# A minibinder for a Morganellaceae restriction endonuclease

The starting design is a 68-residue minibinder that sits against a restriction endonuclease from Morganellaceae. Its third strand pairs with a target strand, while its first helix and fourth strand meet target helices on either side. Every structure and binding effect described here is predicted by computation, and none has been measured in a laboratory.

Target sequence: MKLNPNKNISSEAVTLTKAINMLLSESYEHKLKFLADKKISCEDWLKSELLFLMTEMKLSIWDRPRISKKPCRFADIGFTAADESLCDNYNFIEIKIWQYGTQNKHAKSTALDIKKLRDCDYKREHFLLIFTMLESAKSHEDIAAKWQEYRKKIENILEDEKYTGEIIIDNPLCFGGPFGVMLFSIKP

Starting binder: MKKRVIVIVYNENGEKLSEEEVEESEVNPVILPSALLEDKPVVFQMYPYDPKKDELWRVVIIVEDEDD

A model of the two together, with the target as the first chain:
Amino acid sequence: MKLNPNKNISSEAVTLTKAINMLLSESYEHKLKFLADKKISCEDWLKSELLFLMTEMKLSIWDRPRISKKPCRFADIGFTAADESLCDNYNFIEIKIWQYGTQNKHAKSTALDIKKLRDCDYKREHFLLIFTMLESAKSHEDIAAKWQEYRKKIENILEDEKYTGEIIIDNPLCFGGPFGVMLFSIKP
Amino acid sequence: MKKRVIVIVYNENGEKLSEEEVEESEVNPVILPSALLEDKPVVFQMYPYDPKKDELWRVVIIVEDEDD
Repeated sequence: MKLNPNKNISSEAVTLTKAINMLLSESYEHKLKFLADKKISCEDWLKSELLFLMTEMKLSIWDRPRISKKPCRFADIGFTAADESLCDNYNFIEIKIWQYGTQNKHAKSTALDIKKLRDCDYKREHFLLIFTMLESAKSHEDIAAKWQEYRKKIENILEDEKYTGEIIIDNPLCFGGPFGVMLFSIKP
Repeated sequence: MKKRVIVIVYNENGEKLSEEEVEESEVNPVILPSALLEDKPVVFQMYPYDPKKDELWRVVIIVEDEDD
């Protein structure tokens, strides 16, 4: 990934990053480790918690917004700090969980999400949020190898889709494990 | 080959607060092993946030070969 030393992220990306960090805060650490260690499906829980945190931040939310009409497609979350009555004010988020052992399946669905966000009816910056779950018993070298595998799969998808967006968050090890986070800006 | 780790910190407004070479123990313990899997400089980016103070930073971590 090429560094842009003068890059400022949008105010919408700042807002989303704050919500993500509150989700990855100390108060959630034990639960997140439990979910990852037991390999419990948690995508719906993460979505629900993020929606709640956004309302606590006084954002307007839109659960499962329709973002395309032809064909009909939905995102996971919409949010705005602006006039909530204007659908064009919303930024949309797709959430994916990449668990060890199923990353090829998740890579395919992630490619569809990138295309969905890029091609949707709302020509604004949107976001792809990927949580990676690594088993806590792994050495740091093994975690690094798995992270690079995830990272390369995402980079290949972005290249195949001729995508020009940017990585906002690239954190391979939240709380010392087992949780990693990637946040991508998806621009039309 | 020995790697050096450079950490650049920006505030929420994009103003650079610091740029320092740091010891590998001061950064996420997966970053250096991840960079050792690559032959070229590797860049990581994250945005730590303190919700009590409502303070957000952008942290850029660059891992590159130390040789000149």

Each mutant is made from, and compared with, the parent sequence, meaning the best design so far. All swaps are in the binder, and target residues are marked as such.

## Tyr47Gln

Tyr47, on strand 3, lies against target Ile9, Thr17 and Ile168, and its backbone hydrogen-bonds to target Asn21. Glutamine here is expected to reduce affinity. The mutant has no reliable docked position, perhaps because a small polar side chain cannot cover this largely nonpolar patch.

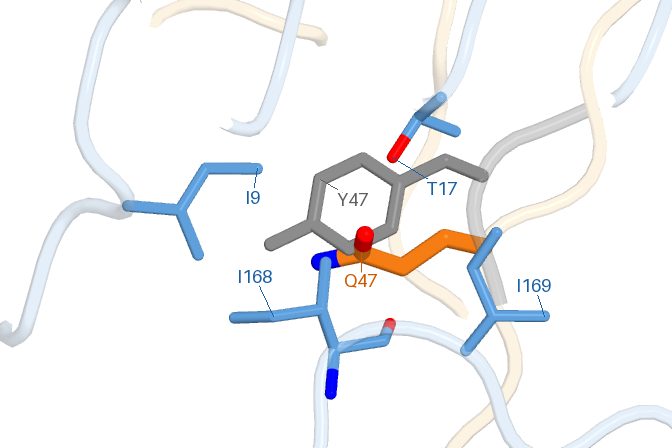
Tyr47Gln, with the old side chain in gray, the new one in orange and target Ile9, Thr17, Ile168 and Ile169 in blue. Each close-up shows one of several predicted models, with close polar atoms joined by dashes; some don't hold up in repeat predictions, and the text doesn't count them.

## Val43Asn

Val43, earlier on strand 3, touches target Leu3. With asparagine, predicted affinity is about the same, and the parent sequence stays. Asn43 still reaches that leucine, suggesting that the contact does not require a nonpolar side chain.

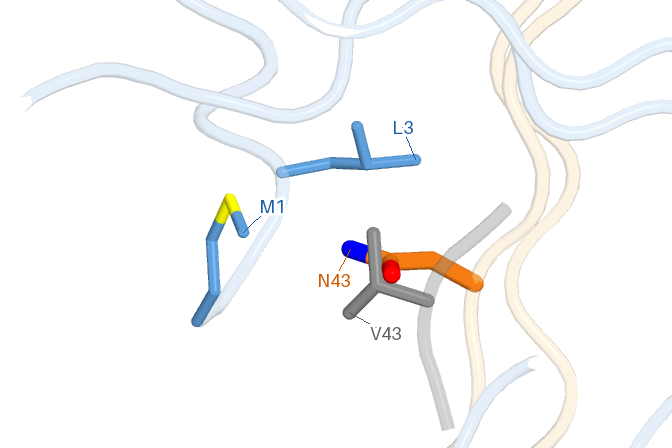
Val43Asn beside target Met1 and Leu3.

## Pro29Asn + Gln45Phe + Tyr47Phe

Pro29, in helix 1, rests on target His140 and Leu173. On strand 3, Gln45 hydrogen-bonds to the backbone of target Ile168 and Asp170, and Tyr47 covers the patch around target Thr17. Together the swaps are expected to reduce affinity. No dependable complex emerges, and the loss cannot be assigned to one swap.

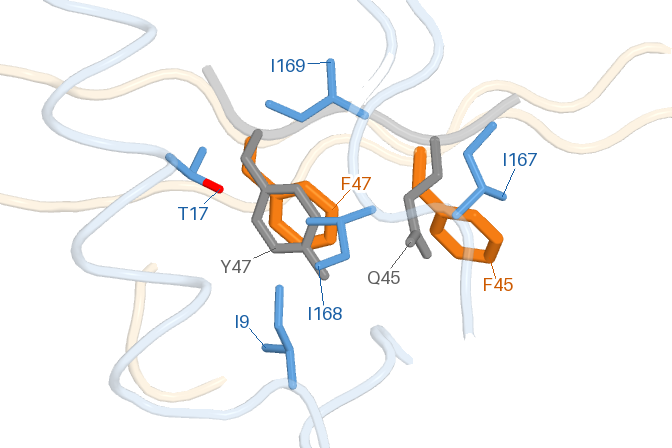
Tyr47Phe and Gln45Phe near target Ile9, Thr17 and Ile167 to Ile169.

## Tyr10Phe

Tyr10, on strand 1, hydrogen-bonds to the backbone of target Pro5. Removing its hydroxyl is expected to leave affinity essentially unchanged, and the swap is not kept. Phe10 leans on the same proline, so packing may make up for the lost bond.

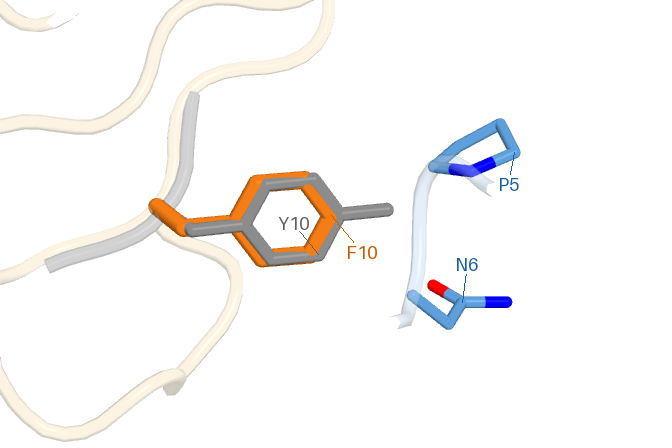
Tyr10Phe beside target Pro5 and Asn6.

## Val30Trp

Val30, in helix 1, nestles among target His140, Ile143, Ala144, Pro172 and Leu173. The mutant is expected to reduce affinity. It cannot be placed with confidence, probably because tryptophan is too bulky for this hollow.

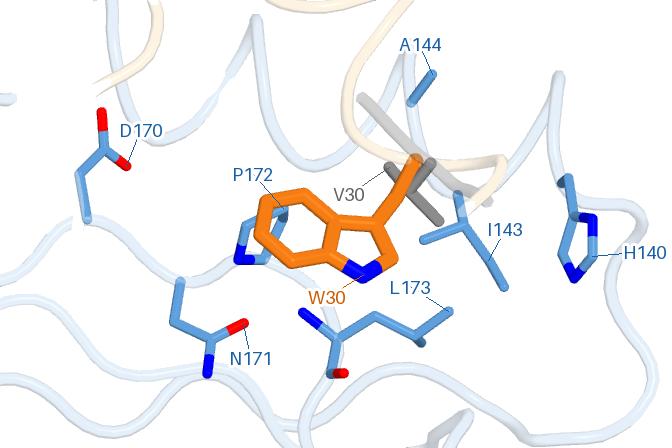
Val30Trp overlaid on the parent's pose, among target His140, Ile143, Ala144, Pro172 and Leu173.

## Pro29Ser + Pro51Leu

Pro29 contacts target His140 and Leu173, while Pro51, in a loop, only grazes target Met22. Replacing both is expected to reduce affinity. The binding arrangement becomes uncertain. Proline restricts the backbone, so either swap might loosen the binder's shape.

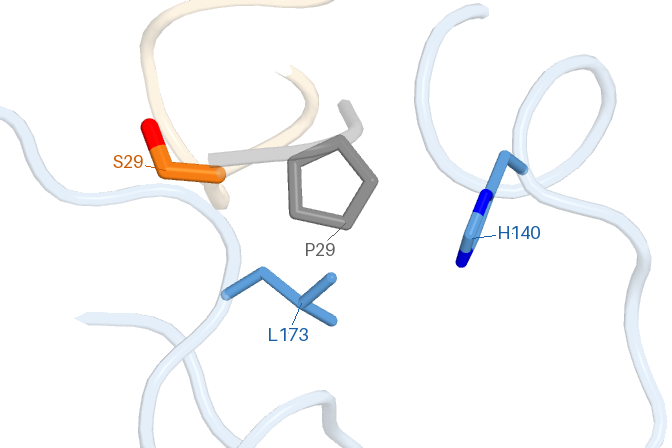
Pro29Ser overlaid on the parent's pose, beside target His140 and Leu173.

## Tyr47Glu + Arg58Pro

Tyr47 sits on target Ile9, Thr17 and Ile168, and Arg58, on strand 4, hydrogen-bonds to the backbone of target Lys7. This pair is expected to reduce affinity, and no trustworthy pose results. A charge on a nonpolar patch and a proline inside a strand are both plausible causes.

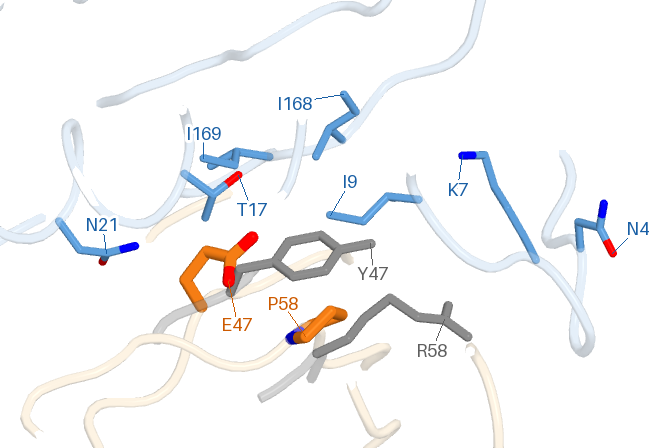
Tyr47Glu and Arg58Pro overlaid on the parent's pose, near target Lys7, Ile9, Thr17 and Ile168.

## Glu12Asp + Gln45His

Loop residue Glu12 forms a salt bridge with target Lys18, and Gln45 bonds to the target strand at Ile168 and Asp170. Reduced affinity is expected for this mutant, whose placement is unresolved. Aspartate may be too short for the bridge, or histidine may fit poorly beside the strand.

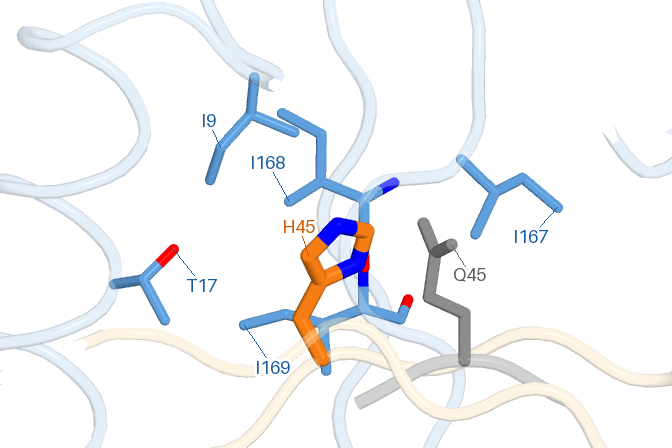
Gln45His overlaid on the parent's pose, near target Ile9, Thr17 and Ile167 to Ile169.

## Gln45Ile

Gln45 bonds through its side chain to the backbone of target Ile168, and through its own backbone to that of target Asp170. Isoleucine is expected to enhance affinity, and this mutant becomes the parent sequence. Ile45 keeps the backbone pairing and packs against target Ile167 and Ile168, while binder Leu56 gains target Thr17. A branched, strand-favoring hydrophobic residue likely suits these isoleucines better than an amide does.

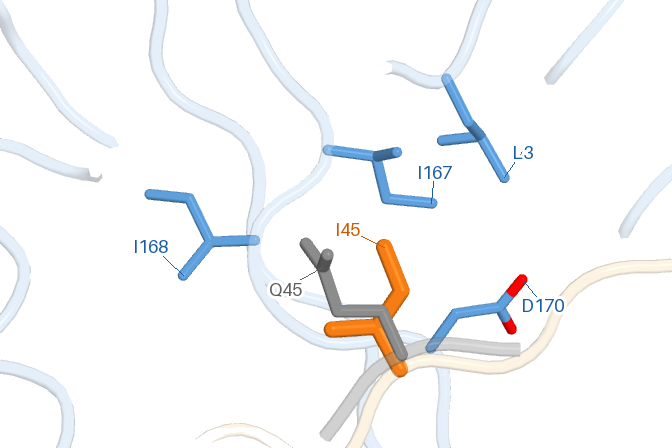
Gln45Ile with target Leu3, Ile167, Ile168 and Asp170.

## Pro33Glu

Pro33, in helix 1, touches target Glu141. The swap is expected to enhance affinity and is carried forward. Glu33 touches the same residue, bringing like charges together, so that contact does not explain the gain. Removing a proline may let the helix settle differently: binder Ile31 gains target Leu173, while binder Pro29 loses it and binder Val30 leaves target Pro172.

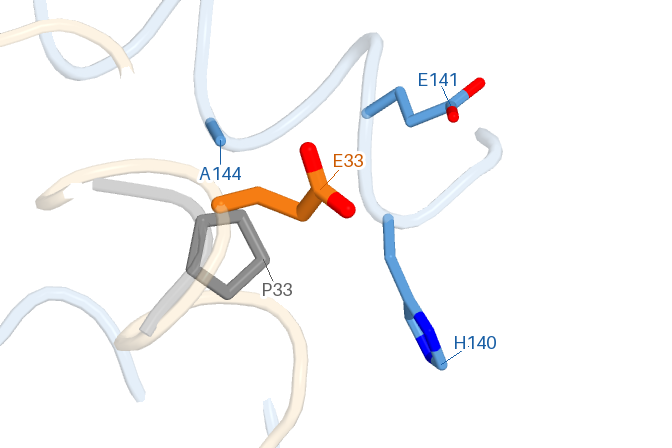
Pro33Glu beside target His140, Glu141 and Ala144.

## Tyr10Asn + Val30Asn

In the current parent sequence, Tyr10 hydrogen-bonds to target Pro5 and Asn6, and Val30 contacts target His140, Ile143, Ala144 and Leu173. The two asparagines are expected to reduce affinity sharply. No reliable complex forms. Burying an amide at position 30 is a likely cost, though losing the ring at position 10 may contribute.

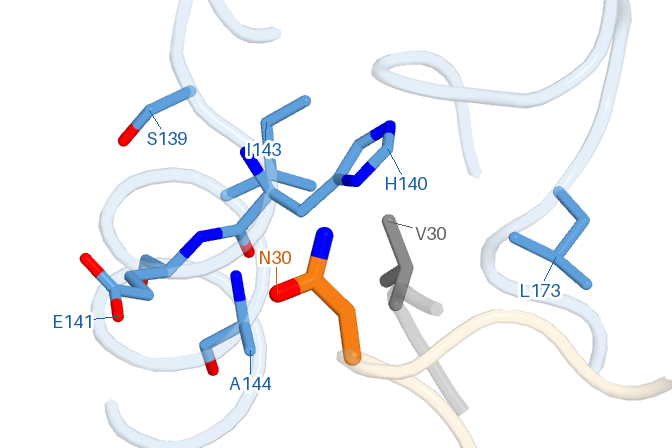
Val30Asn overlaid on the parent's pose, among target His140, Ile143, Ala144 and Leu173.

## Ile31Val + Ile45Trp + Tyr47Phe

Ile31, in helix 1, touches target Leu173. Ile45 now lies on target Ile169 and pairs with target Asp170, while Tyr47 covers target Ile9, Thr17, Ile168 and Ile169. A large reduction in affinity is expected, with no convincing pose. Tryptophan could crowd the strand pairing, or the tyrosine hydroxyl could matter, but neither swap is tested alone.

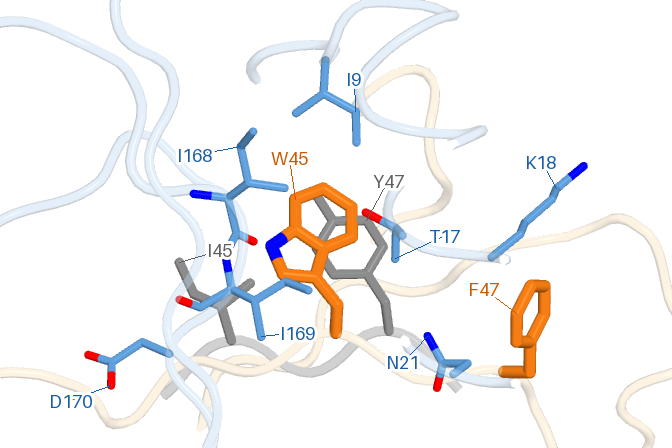
Ile45Trp and Tyr47Phe overlaid on the parent's pose, near target Ile9, Thr17 and Ile168 to Asp170.

## Gly14Leu + Val30Ile

Gly14, in a loop, scarcely reaches target Asn8, and Val30 occupies the hollow by target Ile143. These swaps are expected to enhance affinity, and both enter the parent sequence. Leu14 meets target Ile9 and Ile30 contacts target His140, Ile143 and Leu173, although binder Leu56 loses target Thr17. Added nonpolar surface at either site could explain the gain.

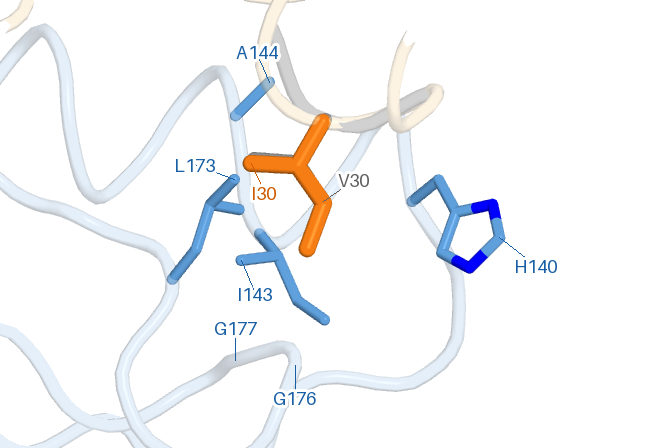
Val30Ile among target His140, Ile143, Ala144 and Leu173.

## Glu38Asp + Val43Thr

Loop residue Glu38 now touches target Gln148 and forms a salt bridge with target Lys152. Val43 contacts target Leu3, and its backbone bonds to target Arg151. The mutant is expected to reduce affinity greatly. Asp38 loses the bridge, Thr43 retains only the backbone bond, and binder Leu14 slips off target Ile9. The shorter acid may be responsible, but its effect is not isolated.

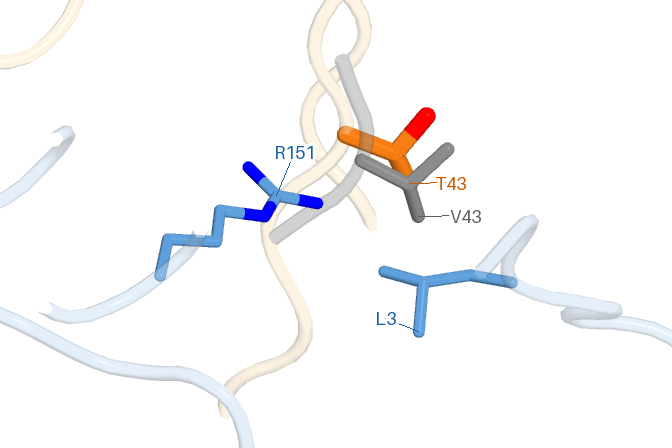
Val43Thr with target Leu3 and Arg151.

## Ile31Leu

Ile31 rests on target Leu173. Changing it to leucine is expected to reduce affinity substantially. Leu31 reaches both target Pro172 and Leu173, and new contacts appear elsewhere, including a salt bridge from binder Lys40 to target Glu155. Binder Glu12 loses target Val14, but the contacts do not account for so large a drop.

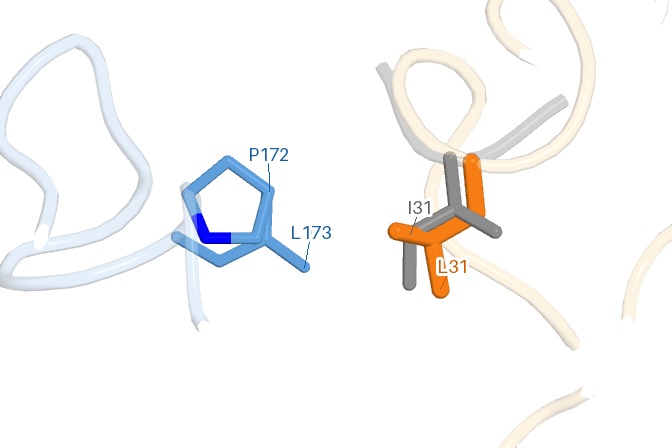
Ile31Leu beside target Pro172 and Leu173.

## Ile31Leu + Val43Thr + Pro48Val

Ile31 touches target Leu173, Val43 contacts target Leu3 and Arg151, and Pro48, on strand 3, has no lasting target contact. The combination is expected to enhance affinity, and all three swaps are kept.

Leu31 spans target Pro172 and Leu173, while Thr43 and Val48 only brush the target. Binder Tyr47 trades its bond to target Asn21 for one to the backbone of target Ile168. The first two swaps each appeared in a much poorer mutant, so replacing the proline may relax the strand enough to accommodate them. Pro48Val is not tested alone, however.

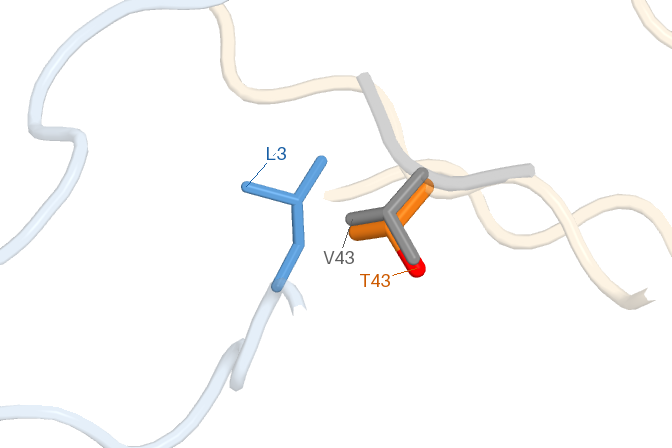
Val43Thr beside target Leu3.

## Leu36Ser + Leu37Ser

Leu36, at the end of helix 1, makes no consistent target contact, while Leu37, in the following loop, lies on target Ala145 and Gln148. The serines are expected to enhance affinity and are adopted. Ser36 stays clear of the target, and Ser37 hardly reaches target Gln148. The contacts offer no explanation, though polar residues may better suit a partly exposed helix end.

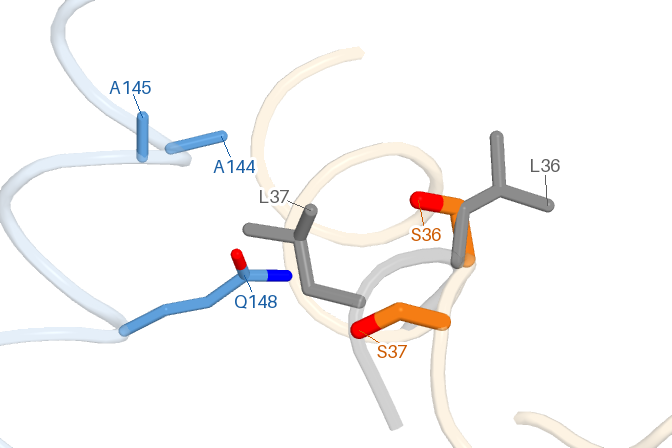
Leu37Ser and Leu36Ser near target Ala144, Ala145 and Gln148.

## The resulting design

The best design carries Gly14Leu + Val30Ile + Ile31Leu + Pro33Glu + Leu36Ser + Leu37Ser + Val43Thr + Gln45Ile + Pro48Val. Its interface is modelled with confidence, and the swaps together are expected to enhance affinity greatly over the start.

Final binder: MKKRVIVIVYNENLEKLSEEEVEESEVNPILLESASSEDKPVTFIMYVYDPKKDELWRVVIIVEDEDD

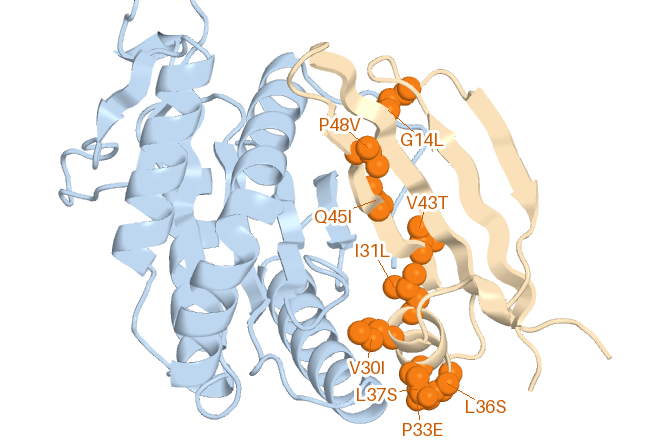
The final complex, with the target in pale blue, the binder in pale orange and side chains that differ from the start as orange spheres.

## What the target wants from a binder

The predictions favor a binder strand paired with target Asp170 and lined with hydrophobic side chains. Isoleucine suits position 45, beside target Ile169, and Phe44 and Met46 cover target Asn171 to Leu173. Tyrosine is favored at 47, where it both packs and hydrogen-bonds. Every mutant replacing it fares worse, although only Tyr47Gln tests the position alone.

In helix 1, the models favor a medium-sized branched hydrophobic residue at 30, facing target His140, Ile143 and Leu173. Across the strand, target Lys18 is met by the acids Glu12 and Asp54 and by packing from Tyr49 and Leu56, while binder Leu14 covers target Ile9.

The predictions argue against tryptophan at 30. Less directly, they disfavor asparagine there, rings at 45, and replacing Pro29. Glutamate is preferred to proline at 33, and serines at 36 and 37 are favored as a pair. Leucine at 31 is favored only alongside Thr43 and Val48, and is best avoided as a lone swap.